# Reading an interface: a minibinder against OHCU decarboxylase

The target is 2-oxo-4-hydroxy-4-carboxy-5-ureidoimidazoline (OHCU) decarboxylase from Actinomycetes. The site spans several helices and loops, which present nonpolar patches, exposed backbone and charged side chains, many of them arginines.

Target sequence: MRQLSQEDLRACCASTAWVAAVSERQPYGDLAALTEASEAAMATLSWADVEEALAAHPRIGERPAGERKEAAWSRKEQAGTATAGQAVLDAIREGNAAYEERFGHVYLVCATGRSAEEMLARLRGRLGSDAETERETVRGELSAIVRLRLARLWEGER

Starting minibinder, 84 residues: SEDPLFNILANMFPEERREFFKRNRGVVASLVNDYLFDAENVEEVMLSLDDEEFDALLDEYLESPLIKQIFREFYEFVKEEANQ

In silico complex, binder last:
């Protein structure tokens, strides 16, 4: 049986409601029990709770590269060509900016087993979705990410 | 806001990131270049550094331990691929 800290749970999903629901069911005997409790909690979240998770999602803490990236891209354009890899990266950044403008939250995707080109295609397709459909997609992606983070947490705390 | 690729990579296990590097080498190299080097041939620059020099760049330009780990994983991947 394992007791997980609220800080560790919040790192997996930053929804206050989710953390409370999973904390109340502690301790857990195995990852399967924890995962089941997490999915039950996810099913009860309002959209506001999901938005809290997206907005308060653990930030990686890197400096925004806007000014530096713009300068770097300008210098590379002056040198004549962007690489194929840079072109895909730039397209993902542009698509993400458009996504956030339209939907008001970060683009969330569980990228296990996918290429950057596949994720870009998914981003472009989701930009065309209506808000209700996109909200259901976000819930599925968040649930998949949380499942992976719980597995990491469980394995790392043996 | 942070780069969307950081969020994507942060949600992977290390073995999943290694597979991502294999499929998306150019995209990840471009990301590393944007933060550390701004070089014409970023992988050649990476291969010119030893581990201590690369770690010093990570500490100089990055704050997140997870992003430093991801960039170090890619550095190791590049070195392994160069030796094949």
């Amino acid at each position: 049986m394992r007791q997980l800290s609220q800080e560790d749970l919040r790192a997996c999903c930053a929804s206050t409601a989710w953390v409370a629901a999973v904390s109340e069911r502690q301790p857990y005997g195995d990852l399967a029990a924890l995962t089941e409790a997490s999915e039950a909690a996810m099913a009860t979240l309002s959209w506001a709770d999901v938005e809290e998770a997206l907005a308060a999602h653990p930030r990686i803490g890197e400096r925004p590269a806007g000014e530096r990236k713009e300068a770097a891209w300008s210098r590379k354009e002056q040198a004549g060509t962007a690489t194929a890899g840079q072109a895909v990266l730039d397209a993902i950044r542009e698509g993400n900016a458009a996504y956030e403008e339209r939907f008001g939250h970060v683009y969330l995707v569980c990228a296990t087993g996918r290429s950057a080109e596949e994720m870009l295609a998914r981003l472009r397709g989701r930009l065309g979705s209506d808000a209700e459909t996109e909200r259901e997609t976000v819930r599925g992606e968040l649930s998949a990410i949380v499942r992976l983070r719980l597995a990491r947490l469980w394995e790392g705390e043996r | 806001s942070e780069d969307p690729l950081f969020n994507i990579l942060a949600n992977m296990f290390p073995e999943e990131r290694r597979e991502f590097f294999k499929r998306n080498r150019g995209v990840v190299a471009s990301l590393v270049n944007d933060y550390l080097f701004d070089a014409e041939n970023v992988e050649e620059v990476m291969l010119s550094l030893d581990d201590e020099e690369f770690d010093a760049l990570l500490d100089e330009y990055l704050e997140s331990p997870l992003i430093k780990q991801i960039f170090r994983e890619f550095y190791e991947f590049v070195k392994e691929e160069a030796n094949q």

All structures and all gains or losses in binding are computed predictions, unconfirmed by experiment. Each round changes the binder and compares the result with the running best, initially the starting design.

## Round 1: Asp38Gly + Tyr61Leu

Problem: What follows from Asp38Gly in a loop plus Tyr61Leu in helix 4?

Solution: The pair comes out far behind in the prediction. Asp38 forms a salt bridge with target Arg75, while Tyr61 only grazes target Glu62 and Arg68. The variant cannot be placed reliably. Losing the charge pair and loosening the loop may matter, but neither change is tested alone.

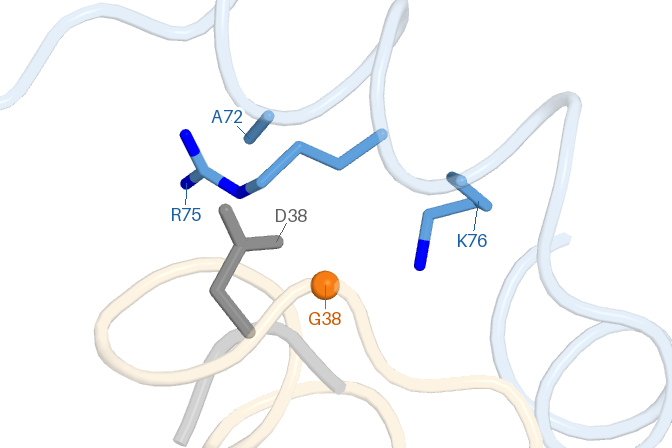
Asp38Gly, with the old side chain gray, the new residue orange, and target Ala72, Arg75 and Lys76 blue. Dashes in these pictures mark polar contacts in a single prediction; the discussion ignores those that don't recur across predictions.

## Round 2: Ile8Met

Problem: How does Ile8Met, one nonpolar residue for another in helix 1, fare?

Solution: It underperforms badly in silico. Ile8 rests against target Val109 and Met119, and the methionine version has no dependable docking. This patch may prefer a compact, branched side chain to a long, flexible one.

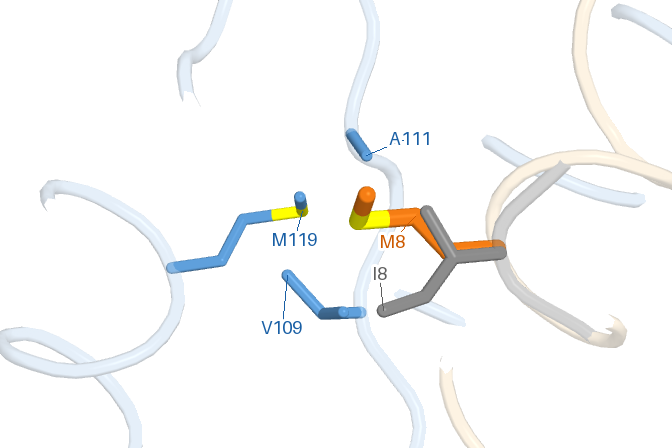
Ile8Met laid onto the earlier design's pose, with target Val109, Ala111 and Met119.

## Round 3: Asp3Arg + Asn33Gln

Problem: What happens with Asp3Arg in the opening loop and Asn33Gln in helix 2?

Solution: The prediction puts this variant far behind. Asp3 pairs with target Arg93, whereas Asn33 hardly reaches target Lys76. The new arrangement is uncertain, so repulsion between arginines is only a plausible contributor.

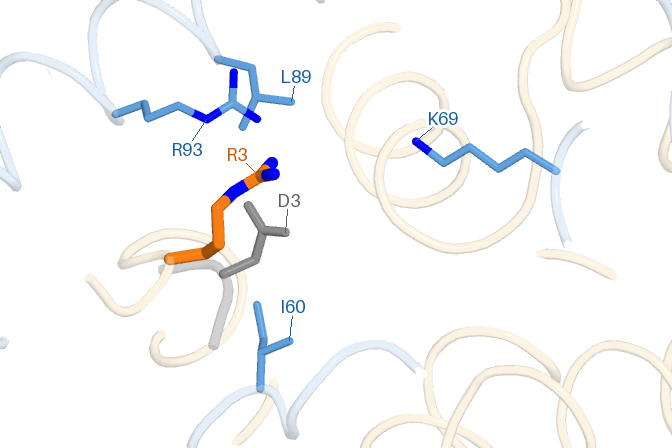
Asp3Arg with target Ile60, Lys69, Leu89 and Arg93.

## Round 4: Asp3Trp

Problem: What about Asp3Trp, a large, neutral ring at the same position?

Solution: Tryptophan underperforms in silico. Its contacts cannot be assigned, but it cannot reproduce the salt bridge to target Arg93. Lost charge, added bulk or both could be responsible.

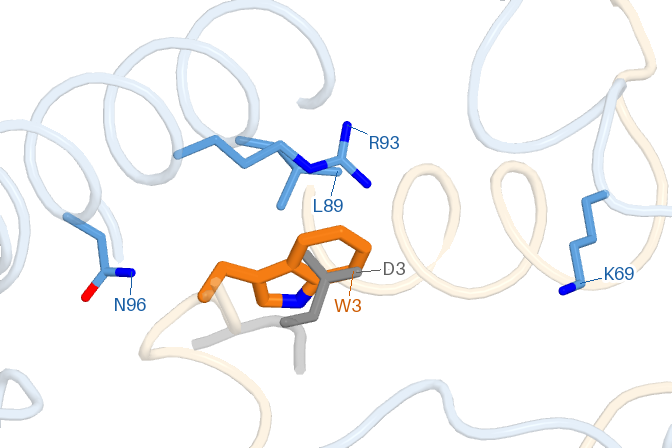
Asp3Trp with target Lys69, Leu89, Arg93 and Asn96.

## Round 5: Asp3Ser + Leu31Val

Problem: Where do two smaller side chains, Asp3Ser + Leu31Val, leave the design?

Solution: It comes out far behind in the prediction, with no trustworthy placement. Serine gives up the charge facing target Arg93, and valine shortens the helix 2 residue that leans on target Leu89. Their effects cannot be separated, although every variant lacking Asp3 falls behind.

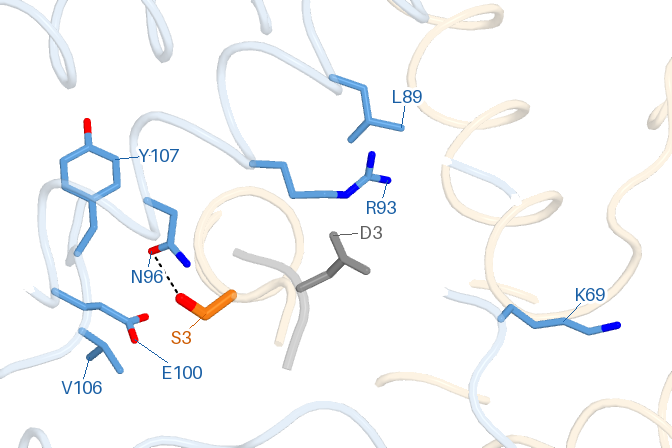
Asp3Ser with target residues including Leu89, Arg93 and Asn96.

## Round 6: Tyr35Ile

Problem: What does Tyr35Ile do in helix 2?

Solution: In silico, it underperforms by a wide margin. Tyr35 lies against target Lys69, and the variant's position is unresolved. Isoleucine may lack the reach and flat face that let a ring cover a long side chain.

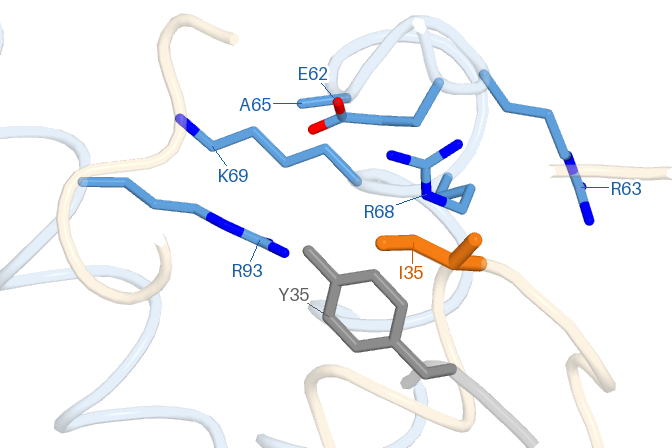
Tyr35Ile with target residues including Glu62, Arg63 and Lys69.

## Round 7: Ile8Met + Phe20Ile

Problem: How does Ile8Met behave alongside Phe20Ile in helix 2?

Solution: Together they finish far behind in the prediction. Both original residues touch target Met119, and no convincing complex emerges after the swap. Since Ile8Met alone is already very costly, this says little about position 20.

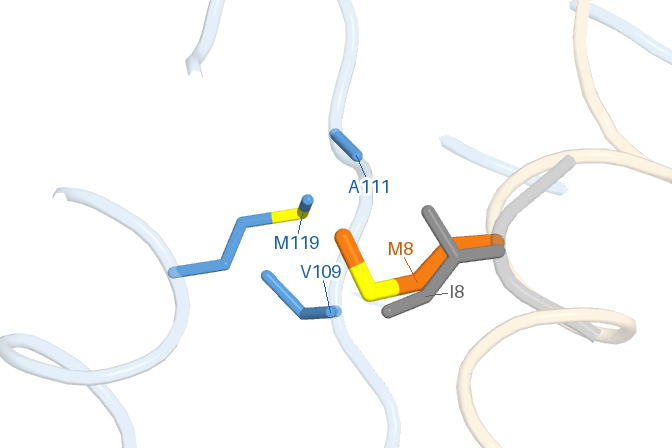
Ile8Met in the double variant, laid onto the earlier design's pose, with target Val109, Ala111 and Met119.

## Round 8: Ser30Ala

Problem: What comes of removing a hydroxyl from helix 2 with Ser30Ala?

Solution: Alanine outperforms serine in silico, and this variant becomes the running best. Ser30 touches target Gln86 and hydrogen-bonds to its backbone; Ala30 keeps only the packing. The contacts do not explain the gain, though alanine's stronger preference for helices might.

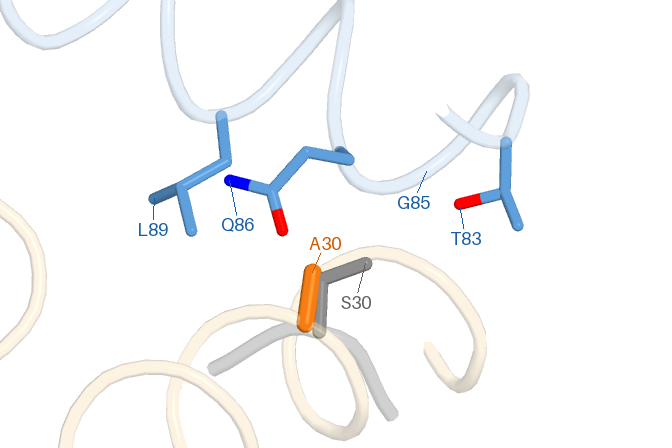
Ser30Ala with target Thr83, Gly85, Gln86 and Leu89.

## Round 9: Arg23Ile

Problem: With Ala30 in place, how does Arg23Ile in helix 2 compare?

Solution: It comes out ahead in the prediction and is carried forward. Arg23 hydrogen-bonds to the backbone of target Gly113 and lies along Gly113 and Arg114. Ile23 instead sits against target Gly113 and Ser115, while binder Leu5 gains contact with target Ile92. A firm nonpolar group may fit this loop better, and it removes a positive charge beside target Arg114.

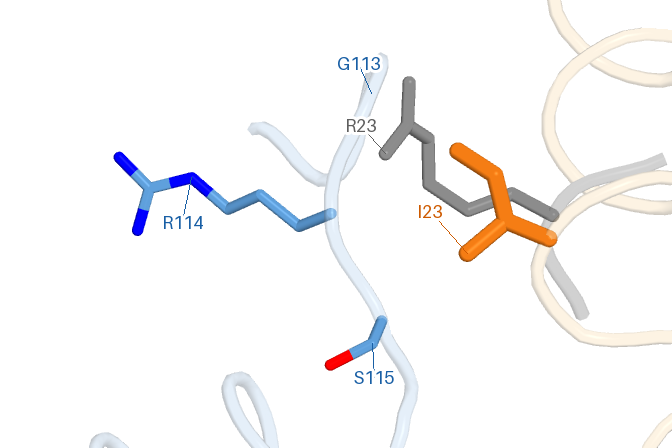
Arg23Ile with target Gly113, Arg114 and Ser115.

## Round 10: Phe6Leu + Glu63Lys

Problem: What results from Phe6Leu in helix 1 plus Glu63Lys in a loop?

Solution: The pair outperforms the running best in silico, and both changes stay. Phe6 touches target Ile60 and Glu62, while Leu6 retains only Ile60. Binder position 63 keeps its backbone hydrogen bond to target Glu62, whose charge might suit a nearby lysine. Elsewhere, binder Glu16 gains a hydrogen bond to target Thr112, and binder Leu5 leaves target Ile92. This round alone credits neither change.

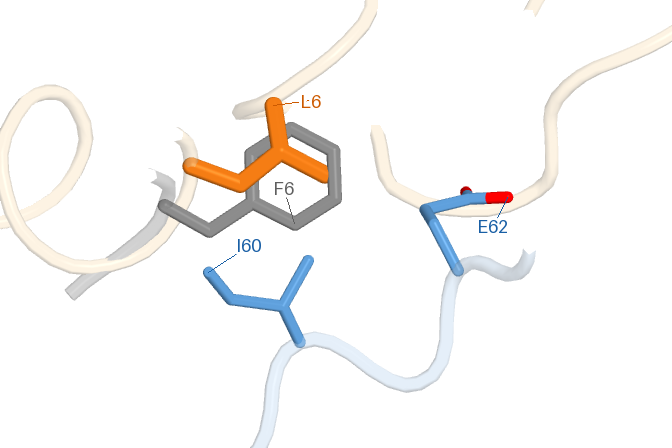
Phe6Leu with target Ile60 and Glu62.

## Round 11: Ile23Asn

Problem: How does a small polar amide, Ile23Asn, serve in helix 2?

Solution: It underperforms sharply in silico. Ile23 covers target Gly113 and Ser115, but Asn23 makes no lasting contact. Binder Asn24 also loses its hydrogen bond to the backbone of target Arg114, although binder Asn11 now meets target His57. Nonpolar packing at position 23 appears to help seat this stretch.

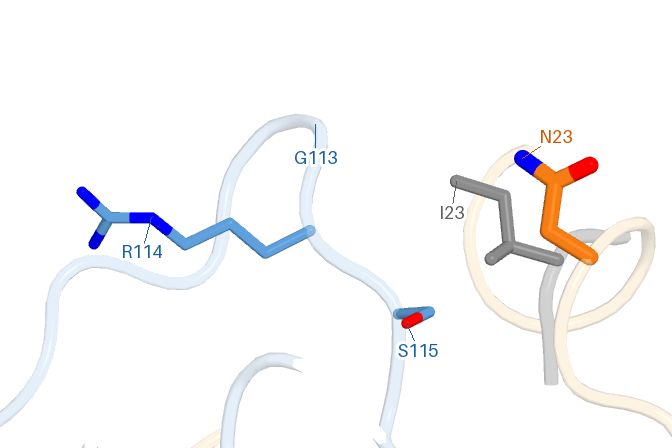
Ile23Asn with target Gly113, Arg114 and Ser115.

## Round 12: Met12Ala + Leu31Asp

Problem: What is the effect of Met12Ala in a loop with Leu31Asp in helix 2?

Solution: The variant lands far behind in the prediction. Ala12 loses methionine's contact with target Ala111, while Asp31 still touches target Leu89 and adds a salt bridge to target Arg93. The binder shifts: its Asp3 gains a backbone hydrogen bond with target Gly61, but its Glu2 releases target Ile60 and its Glu16 loses the bond to target Thr112. The new charge pair apparently cannot repay the lost nonpolar surface, though either change could dominate.

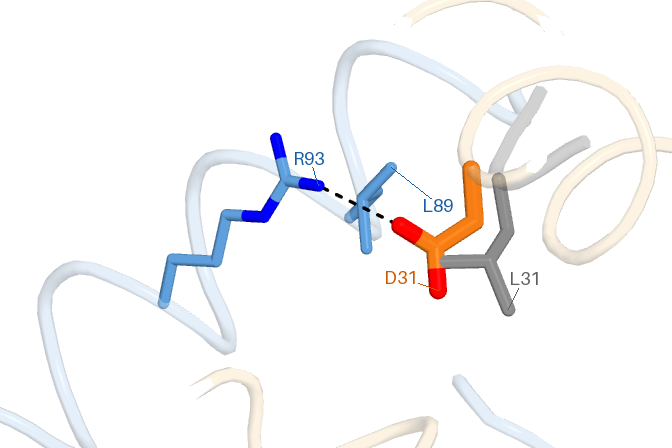
Leu31Asp with target Leu89 and Arg93.

## Round 13: Asp50Ser + Lys63Glu

Problem: What do two loop changes, Asp50Ser + Lys63Glu, bring?

Solution: They come out about level in the prediction, so the running best stands. Position 50 has no stable target contact either way, and position 63 bonds to target Glu62 through its backbone regardless of charge. This suggests that Phe6Leu supplies the gain in round 10.

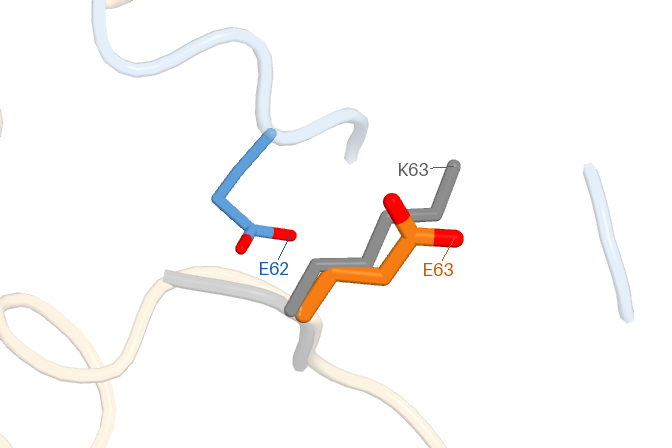
Lys63Glu with target Glu62.

## Round 14: Phe13Glu

Problem: How does Phe13Glu fare in the loop after helix 1?

Solution: Glutamate underperforms in silico. Phe13 lies against target Arg149 and Arg152; Glu13 touches only Arg152, without a salt bridge. Binder Glu15 loses its bridge to that arginine and binder Glu2 its bond to target Gly61, despite new contacts from binder Asn7 and Asn11. These arginines seem to favor an aromatic face here over another acid.

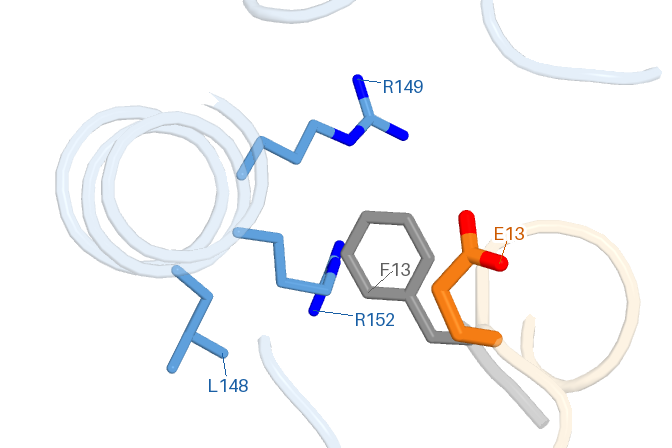
Phe13Glu with target Leu148, Arg149 and Arg152.

## Round 15: Glu2Gly + Ile23Lys

Problem: Where does Glu2Gly in the opening loop, with Ile23Lys in helix 2, rank?

Solution: The pair comes out behind in the prediction. Glu2 touches target Arg59 and Ile60 and hydrogen-bonds to the backbone of Ile60 and Gly61; glycine merely brushes that loop. Lys23 keeps isoleucine's contacts but also brings its positive charge toward target Arg114. Binder Asp3 and Asn7 gain bonds to target Ile60, while binder Glu16 loses its bond to target Thr112. Either change may account for the decline.

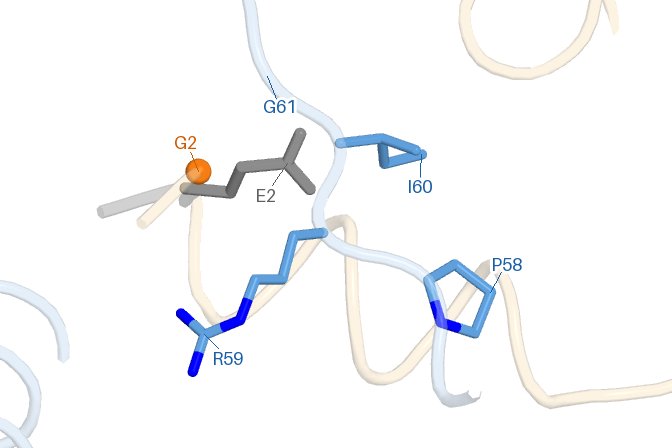
Glu2Gly with target Pro58, Arg59, Ile60 and Gly61.

## The design and its interface

The overall best is the round 10 design, Phe6Leu + Arg23Ile + Ser30Ala + Glu63Lys, which far outperforms the start in silico and has a confidently modelled interface.

Final sequence: SEDPLLNILANMFPEERREFFKINRGVVAALVNDYLFDAENVEEVMLSLDDEEFDALLDEYLKSPLIKQIFREFYEFVKEEANQ

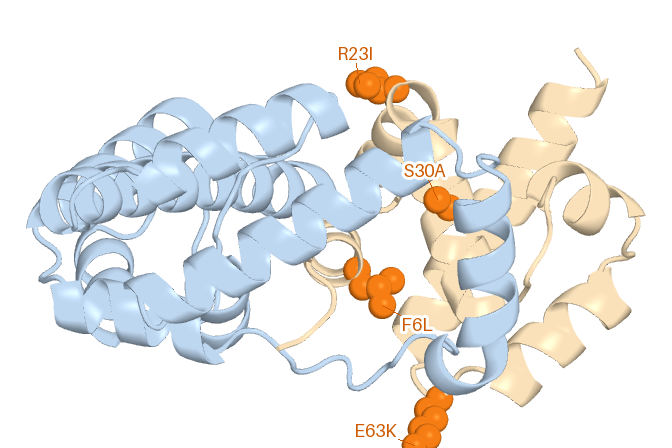
The whole final complex, with the target pale blue, the binder pale orange and side chains that differ from the start as orange spheres.

What does this target want? The predictions favor nonpolar residues along binder helices 1 and 2: leucine at 6 against target Ile60, isoleucine at 8 against target Val109, isoleucine at 23 against target Gly113 and Ser115, and alanine at 30 beside target Gln86. They also favor aromatic rings at binder 13 and 35, and aspartate at 3 facing target Arg93. Binder Glu2, Met12, Phe20, Leu31 and Asp38 contact the target too, but are tested only in paired changes. Binder positions 50 and 63 appear tolerant.

The predictions disfavor methionine at 8, asparagine at 23, glutamate at 13, isoleucine at 35 and losing the acid at 3. Even on this arginine-rich surface, they favor keeping nonpolar packing over trading it for extra negative charge.